Student: The target is the phage head-tail adapter protein from Dielma fastidiosa: METTIQLFNEVSLSYDADGNANIADSRTVFAEVCSIGSNEFYKAAVNGLKASKMFRVFFADYHNENMVLFNHEVQAVYRTYYDEKSDKYELYCNEV

The starting binder is a nanobody: QVQLVESGGSLVQPGGSLRLSCAASGRPLNLGVVGWFRQAPGKEREFVAAINLVDDETNYADSAKGRFTLSRDNTKNTVYLQMNSLKPDDTAVYYCAARLSGVGGLEEDEFAYWGQGTQVTVSS

A model of the two together, with the target as the first chain:
Amino acid sequence: METTIQLFNEVSLSYDADGNANIADSRTVFAEVCSIGSNEFYKAAVNGLKASKMFRVFFADYHNENMVLFNHEVQAVYRTYYDEKSDKYELYCNEV
Amino acid sequence: QVQLVESGGSLVQPGGSLRLSCAASGRPLNLGVVGWFRQAPGKEREFVAAINLVDDETNYADSAKGRFTLSRDNTKNTVYLQMNSLKPDDTAVYYCAARLSGVGGLEEDEFAYWGQGTQVTVSS
């Protein structure tokens, strides 16, 4: 599924008194939302991850951010992989 | 939304041992990084050790290798730093730091959450 996501760094994230997320600096990029593979799903389950997703972004769009905002939900990147054939990064995320 | 509290700092003689604890509350540190930094008087804060909770990968500063050991207790949401063979040069305030993402480096500006620190003093 193709969509947009916001990339940001964790230090740009704060929460107000009501628990709403505030992101001081982010970049909106195109992404492909993908199912995680069975090996990665297994690793995620062993580590207690919930709601894991993978986003594929173009190499040029990824600046090593460690957080994603998707569907109003803050995601933490726990693993990346660079796919040389497609020139894309795969960002493995857990909802936080 | 994550609060970190360090404990275990004390006065010890050279060659002694201490175990520092970093307890997290608010939200679990499921798959982030927990690090230990230290700051001696008049010096910049420096990296000591970190554990990546995604894969249990540990990283130690050269000054800590072979003497310091990280461990964790997920049931208590706590990370421990076992410090052995302590030297006067280890005297510092020790800070626990954390981030929720498992990706990134170990520079202090990559950690979003910090404790208040615990004093370790190594002297005769």

How does it sit on the target?

Tutor: Every structure and binding outcome here is a computational estimate, and none has been measured. Numbering is sequential along each chain, with no antibody scheme.

CDR3 supplies most of the interface. Its L100 lies against target E10 and V96, and the backbones of L100 and S101 hydrogen-bond to E10. Binder S101 also bonds to the target backbone at N66 and V77, G102 pairs backbones with V77, V103 covers V77 through T80, and A112 rests on E10. Elsewhere, binder Q1 meets target Y15, L31 meets L49, and V54 meets N47 and Y78.

Student: Call the best design so far the parent sequence. Where does a variant with V to S at position 54 and Y to I at position 113 land relative to it?

Tutor: Far below it, in the predictions. In CDR2, V54 leans on target Y78 and bonds to N47 through its backbone, while Y113 in CDR3 only grazes target E10. The variant cannot be placed reliably. Serine may give up useful nonpolar contact, but the trial does not separate the edits.

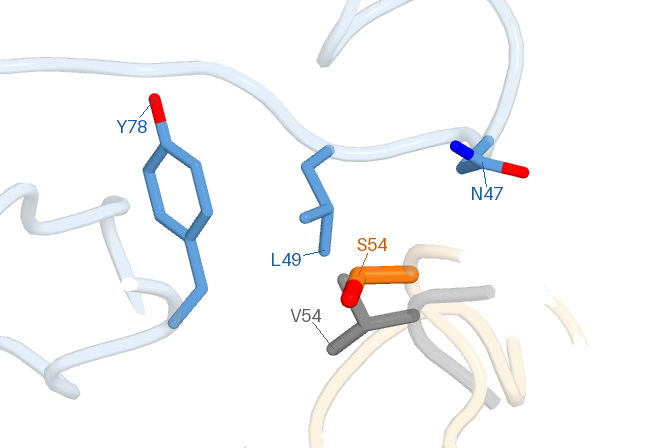
V to S at position 54, with the old side chain gray, the new one orange, and target N47, L49 and Y78 blue. Here and below, any dashes link polar atoms that lie close in one sampled model; the text follows the consensus of the predictions, so the two can differ.

Student: Is binding better after V to I at position 54 and G to P at position 102, or not?

Tutor: Better, yes, as modelled. I54 only brushes target N47, L49 and Y78. Proline has no amide hydrogen, and glycine's backbone bond to target V77 gives way to ring contact with Y78. Binder S101 loses bonds to E10 and N66, while R27 gains one to the backbone of target V96. Proline may usefully stiffen the loop, though either edit could be responsible. Both join the parent sequence.

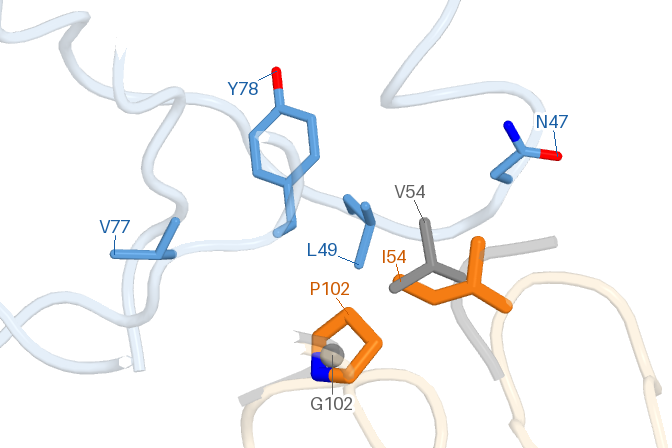
V to I at position 54 and G to P at position 102, with target N47, L49, V77 and Y78.

Student: Do R to Q at position 99 and L to A at position 100 strengthen or weaken the complex?

Tutor: They are predicted to weaken it greatly, and no dependable pose emerges. Binder R99 sits at the edge of target E10 and N66, and L100 covers E10 and V96. Removing a positive charge near glutamate and shrinking a packed side chain could each hurt.

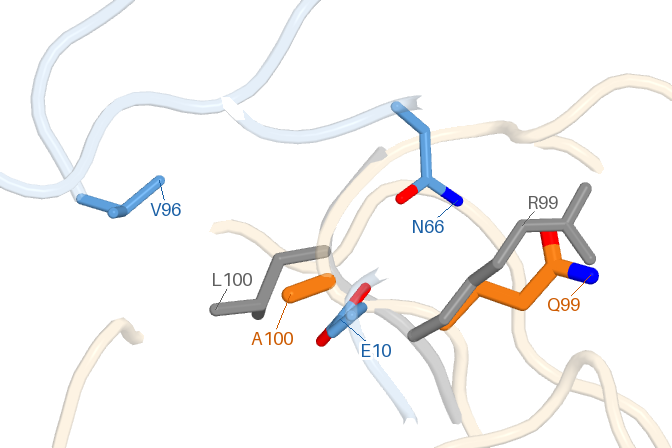
R to Q at position 99 and L to A at position 100, overlaid on the earlier pose with target E10, N66 and V96.

Student: What happens to binding with L to H at position 100?

Tutor: It is predicted to go up a lot. H100 keeps leucine's packing on target E10 and V96 and its backbone bond to E10, then adds a side-chain hydrogen bond to E10. Binder Y113 also bonds to E10, while R27 lets go of target V96 and N30 loses a bond to G48. A ring that donates a hydrogen bond plausibly suits this acidic spot better than plain hydrocarbon. H100 is carried forward.

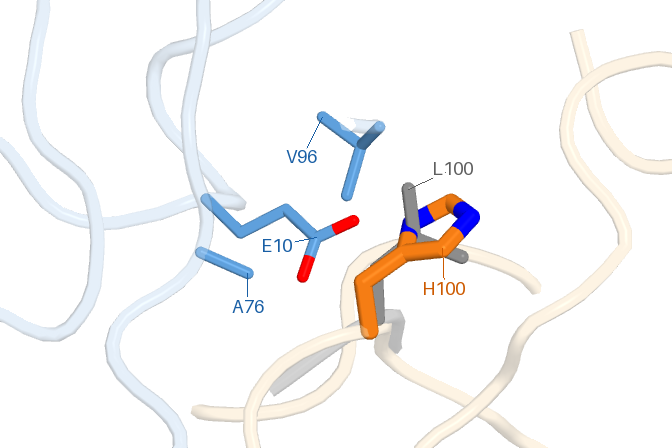
L to H at position 100, with target E10, A76 and V96.

Student: Suppose I introduce H to D at position 100. What happens to binding?

Tutor: Predicted binding decreases sharply, with no trustworthy placement. Aspartate probably puts a negative charge beside target E10, where histidine offers a hydrogen bond, and it has less surface for V96.

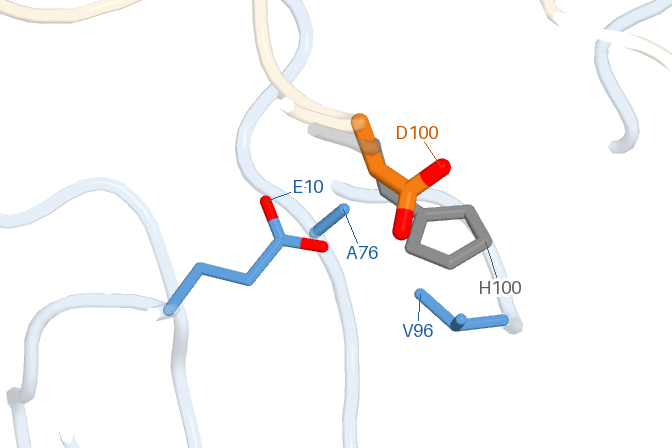
H to D at position 100, with target E10, A76 and V96.

Student: Is the interaction likely to be reinforced by N to E at position 30 and P to T at position 102?

Tutor: No, it is expected to be badly undermined. In CDR1, N30 bonds to the backbone of target E95, whereas E30 hardly reaches G48. T102 trades proline's packing on target Y78 for a bond to that residue's backbone, and binder Y113 loses its bond to E10. Added negative charge near E95 or loss of the ring could explain it.

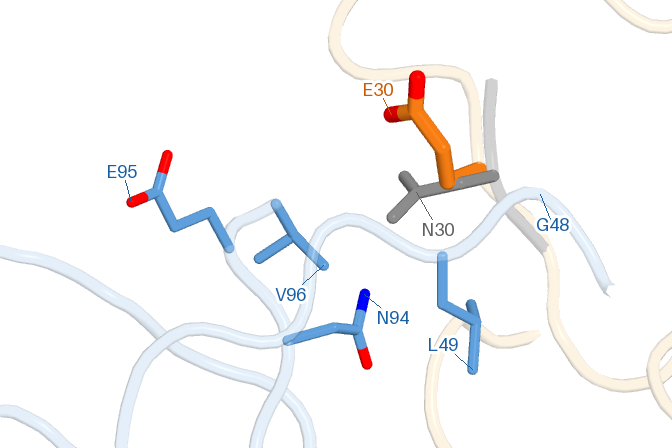
N to E at position 30, with target G48, L49, N94, E95 and V96.

Student: Where does N to L at position 30 with S to F at position 101 land?

Tutor: Far below the parent sequence in predicted binding, and without a credible pose. Leucine cannot reproduce N30's bond to target E95, nor phenylalanine the bonds S101 makes in this parent sequence to the backbone of N66 and V77. The ring may also be too large for serine's niche.

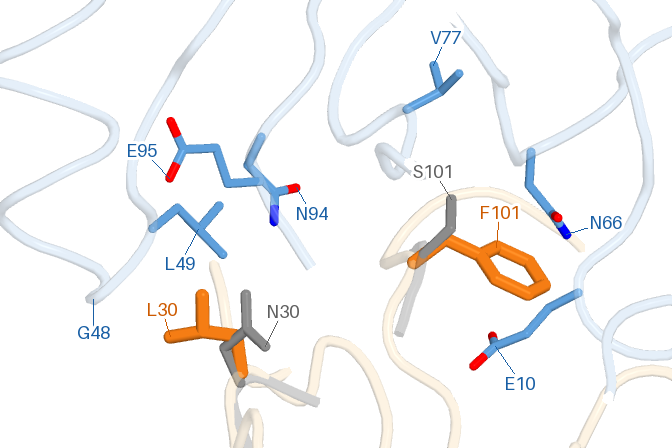
N to L at position 30 and S to F at position 101, with target residues including N66, V77 and E95.

Student: Is binding better after R to K at position 99?

Tutor: No, it is computed to be much worse. Arginine only skims target E10 and N66, and lysine still skims E10, but the side-chain bonds from binder H100 and Y113 to E10 disappear. Arginine may help organize these neighbours in a way that positive charge alone cannot.

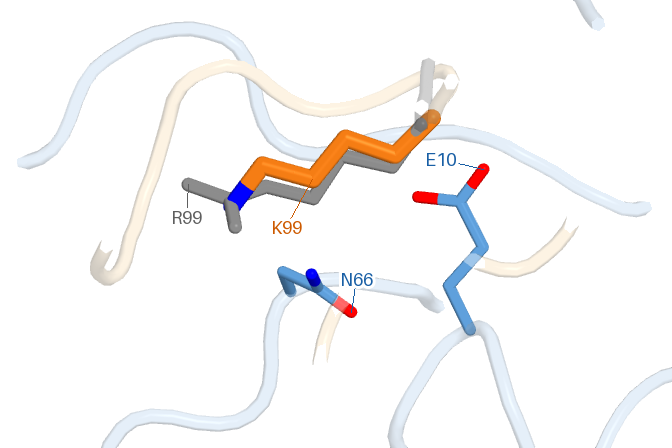
R to K at position 99, with target E10 and N66.

Student: Do I to V at position 54 and S to Y at position 101 strengthen or weaken the complex?

Tutor: They weaken the modelled complex severely, leaving its arrangement uncertain. Valine trims a side chain that rests on target N47 and L49, and tyrosine puts a large ring where serine bonds to N66 and V77. Since the starting design docks with V54, I suspect tyrosine, though this trial does not isolate it.

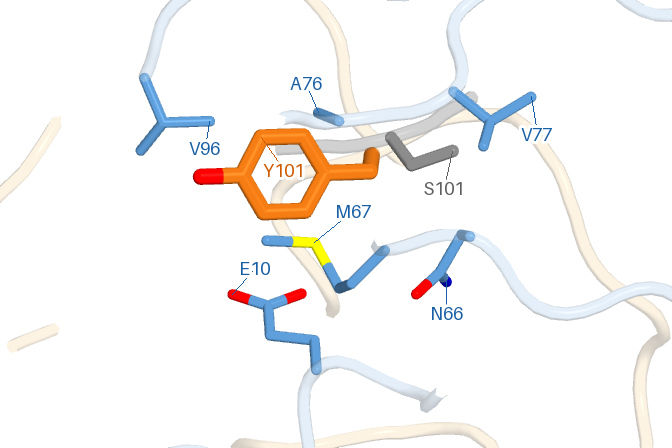
S to Y at position 101, with target residues including N66, M67, A76 and V77.

Student: What happens to binding with R to Y at position 99 and D to Y at position 109?

Tutor: It is expected to go down steeply. Old and new residues alike make only glancing contact, position 99 with target E10 and N66 and position 109 with V11. Binder Y113 gains packing on E10, but V103 loses its backbone bond and packing with target N66, suggesting an indirect disturbance of CDR3.

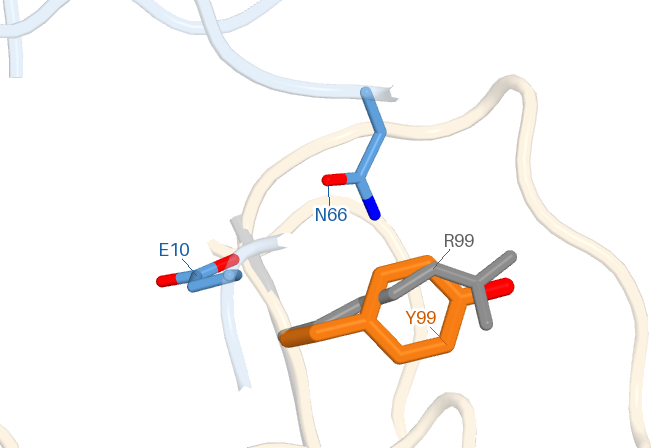
R to Y at position 99, with target E10 and N66.

Student: Say I introduce H to L at position 100 and P to G at position 102. What happens?

Tutor: Computed binding decreases greatly. These reversions restore glycine's backbone bond to target V77, and leucine lies against E10, M67 and V96. However, the side-chain bonds from binder positions 100 and 113 to E10 are gone, as is V103's backbone bond to N66. The recovered contacts apparently cannot compensate.

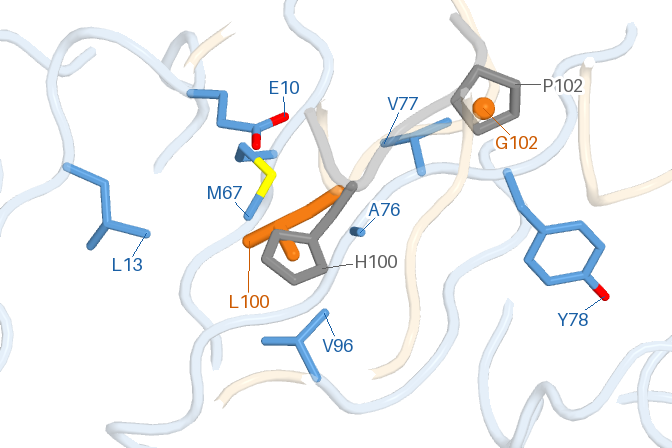
H to L at position 100 and P to G at position 102, with target residues including E10, M67, V77, Y78 and V96.

Student: Is the interaction likely to be reinforced by P to F at position 28?

Tutor: No, the prediction leaves it about as is, so P28 stays. In CDR1, phenylalanine keeps proline's contact with target V96 and adds Y15. Binder Y113 loses its bond to E10 while the S101 backbone gains one, so the changes may offset each other.

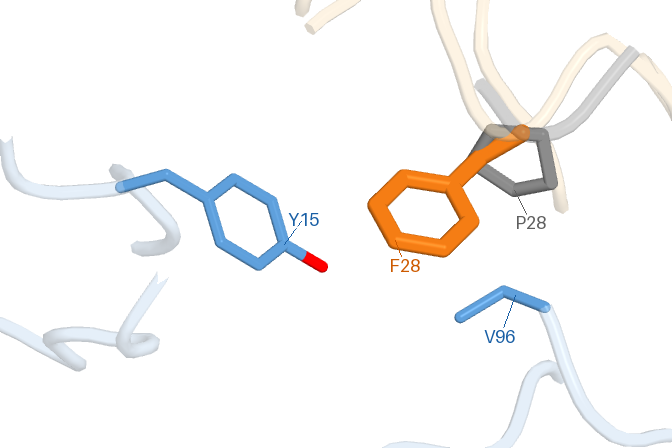
P to F at position 28, with target Y15 and V96.

Student: Where does R to K at position 99 with D to F at position 109 land?

Tutor: It is predicted to fall far below the parent sequence. F109, like aspartate, scarcely meets target V11, and K99 stays at the fringe of E10. Binder H100 and Y113 lose their side-chain bonds to E10 just as with lysine alone, so that edit may be enough to explain the drop.

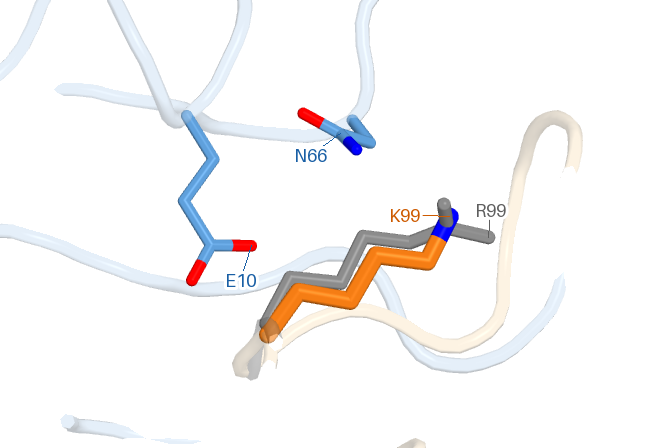
R to K at position 99, with target E10 and N66.

Student: Is binding better after P to M at position 102, or not?

Tutor: Not. It is far worse in the model, which finds no convincing pose. Proline sits against target Y78 and restricts the binder's backbone. Methionine is also nonpolar, but long and flexible, so compactness or rigidity seems to matter here.

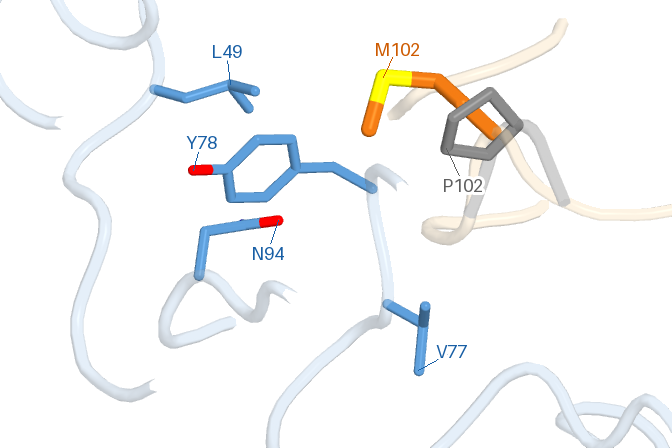
P to M at position 102, with target L49, V77, Y78 and N94.

Student: Does S to R at position 101 strengthen or weaken the complex?

Tutor: It is predicted to weaken it drastically, with no reliable fit. Serine's short hydroxyl reaches the target backbone at N66 and V77. Arginine can donate hydrogen bonds too, but is probably too large, consistent with the trials containing phenylalanine and tyrosine here.

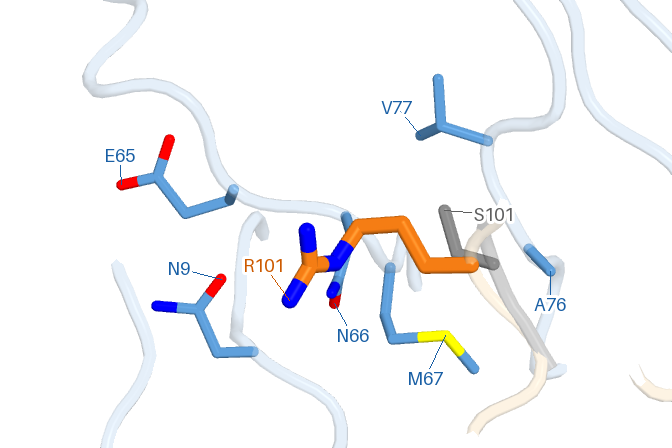
S to R at position 101, overlaid on the earlier pose with target residues including E65, N66 and V77.

Student: What happens to binding with P to A at position 28 and V to I at position 103?

Tutor: It goes up in the predictions, and both edits enter the parent sequence. A28 still rests on target V96, and I103 keeps valine's backbone bond to N66 and its packing on N66 and V77. These unchanged contacts do not explain the gain or show which edit supplies it.

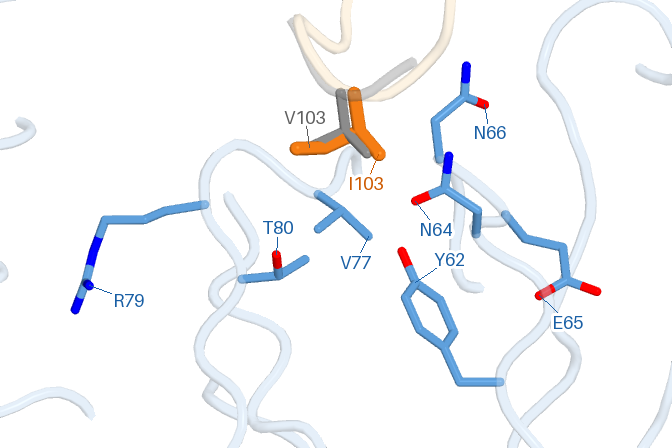
V to I at position 103, with target residues including Y62, N66, V77 and T80.

Student: And if I introduce E to Q at position 110?

Tutor: Predicted binding stays about the same, and the parent sequence keeps E110. Either side chain only brushes target V11, so this charge seems to matter little.

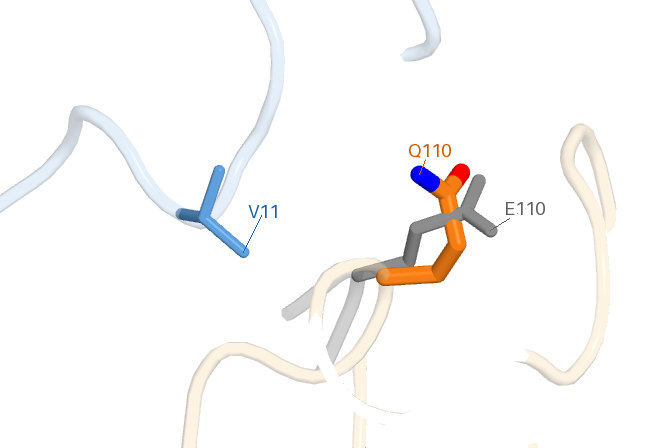
E to Q at position 110, with target V11.

Student: Which design comes out best overall?

Tutor: This one: QVQLVESGGSLVQPGGSLRLSCAASGRALNLGVVGWFRQAPGKEREFVAAINLIDDETNYADSAKGRFTLSRDNTKNTVYLQMNSLKPDDTAVYYCAARHSPIGGLEEDEFAYWGQGTQVTVSS

It carries A28, I54, H100, P102 and I103, has a confidently modelled interface, and is predicted to bind far better than the start.

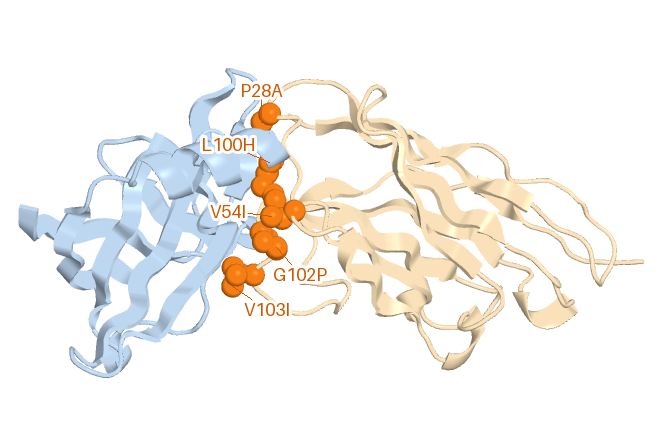
The whole final complex, with the target pale blue, the binder pale orange, and side chains that differ from the start as orange spheres.

Student: So what does this target want from a binder?

Tutor: The predictions favor a closely fitted CDR3 from positions 100 to 103. That means histidine at 100 to bond with target E10 and cover V96, a small serine at 101 for the backbone of N66 and V77, proline at 102 against Y78, and a branched nonpolar residue at 103 against N66 and V77. Arginine is favored at 99 despite its slight contact. Around this core, binder Q1, A28, I54 and A112 rest on target Y15, V96, L49 and E10, respectively.

The predictions disfavor an acid at 100, bulk at 101, and the replacements tried for R99 and P102, even lysine for arginine. Extra aromatic contact at 28 and removing the charge at 110 bring no clear predicted benefit.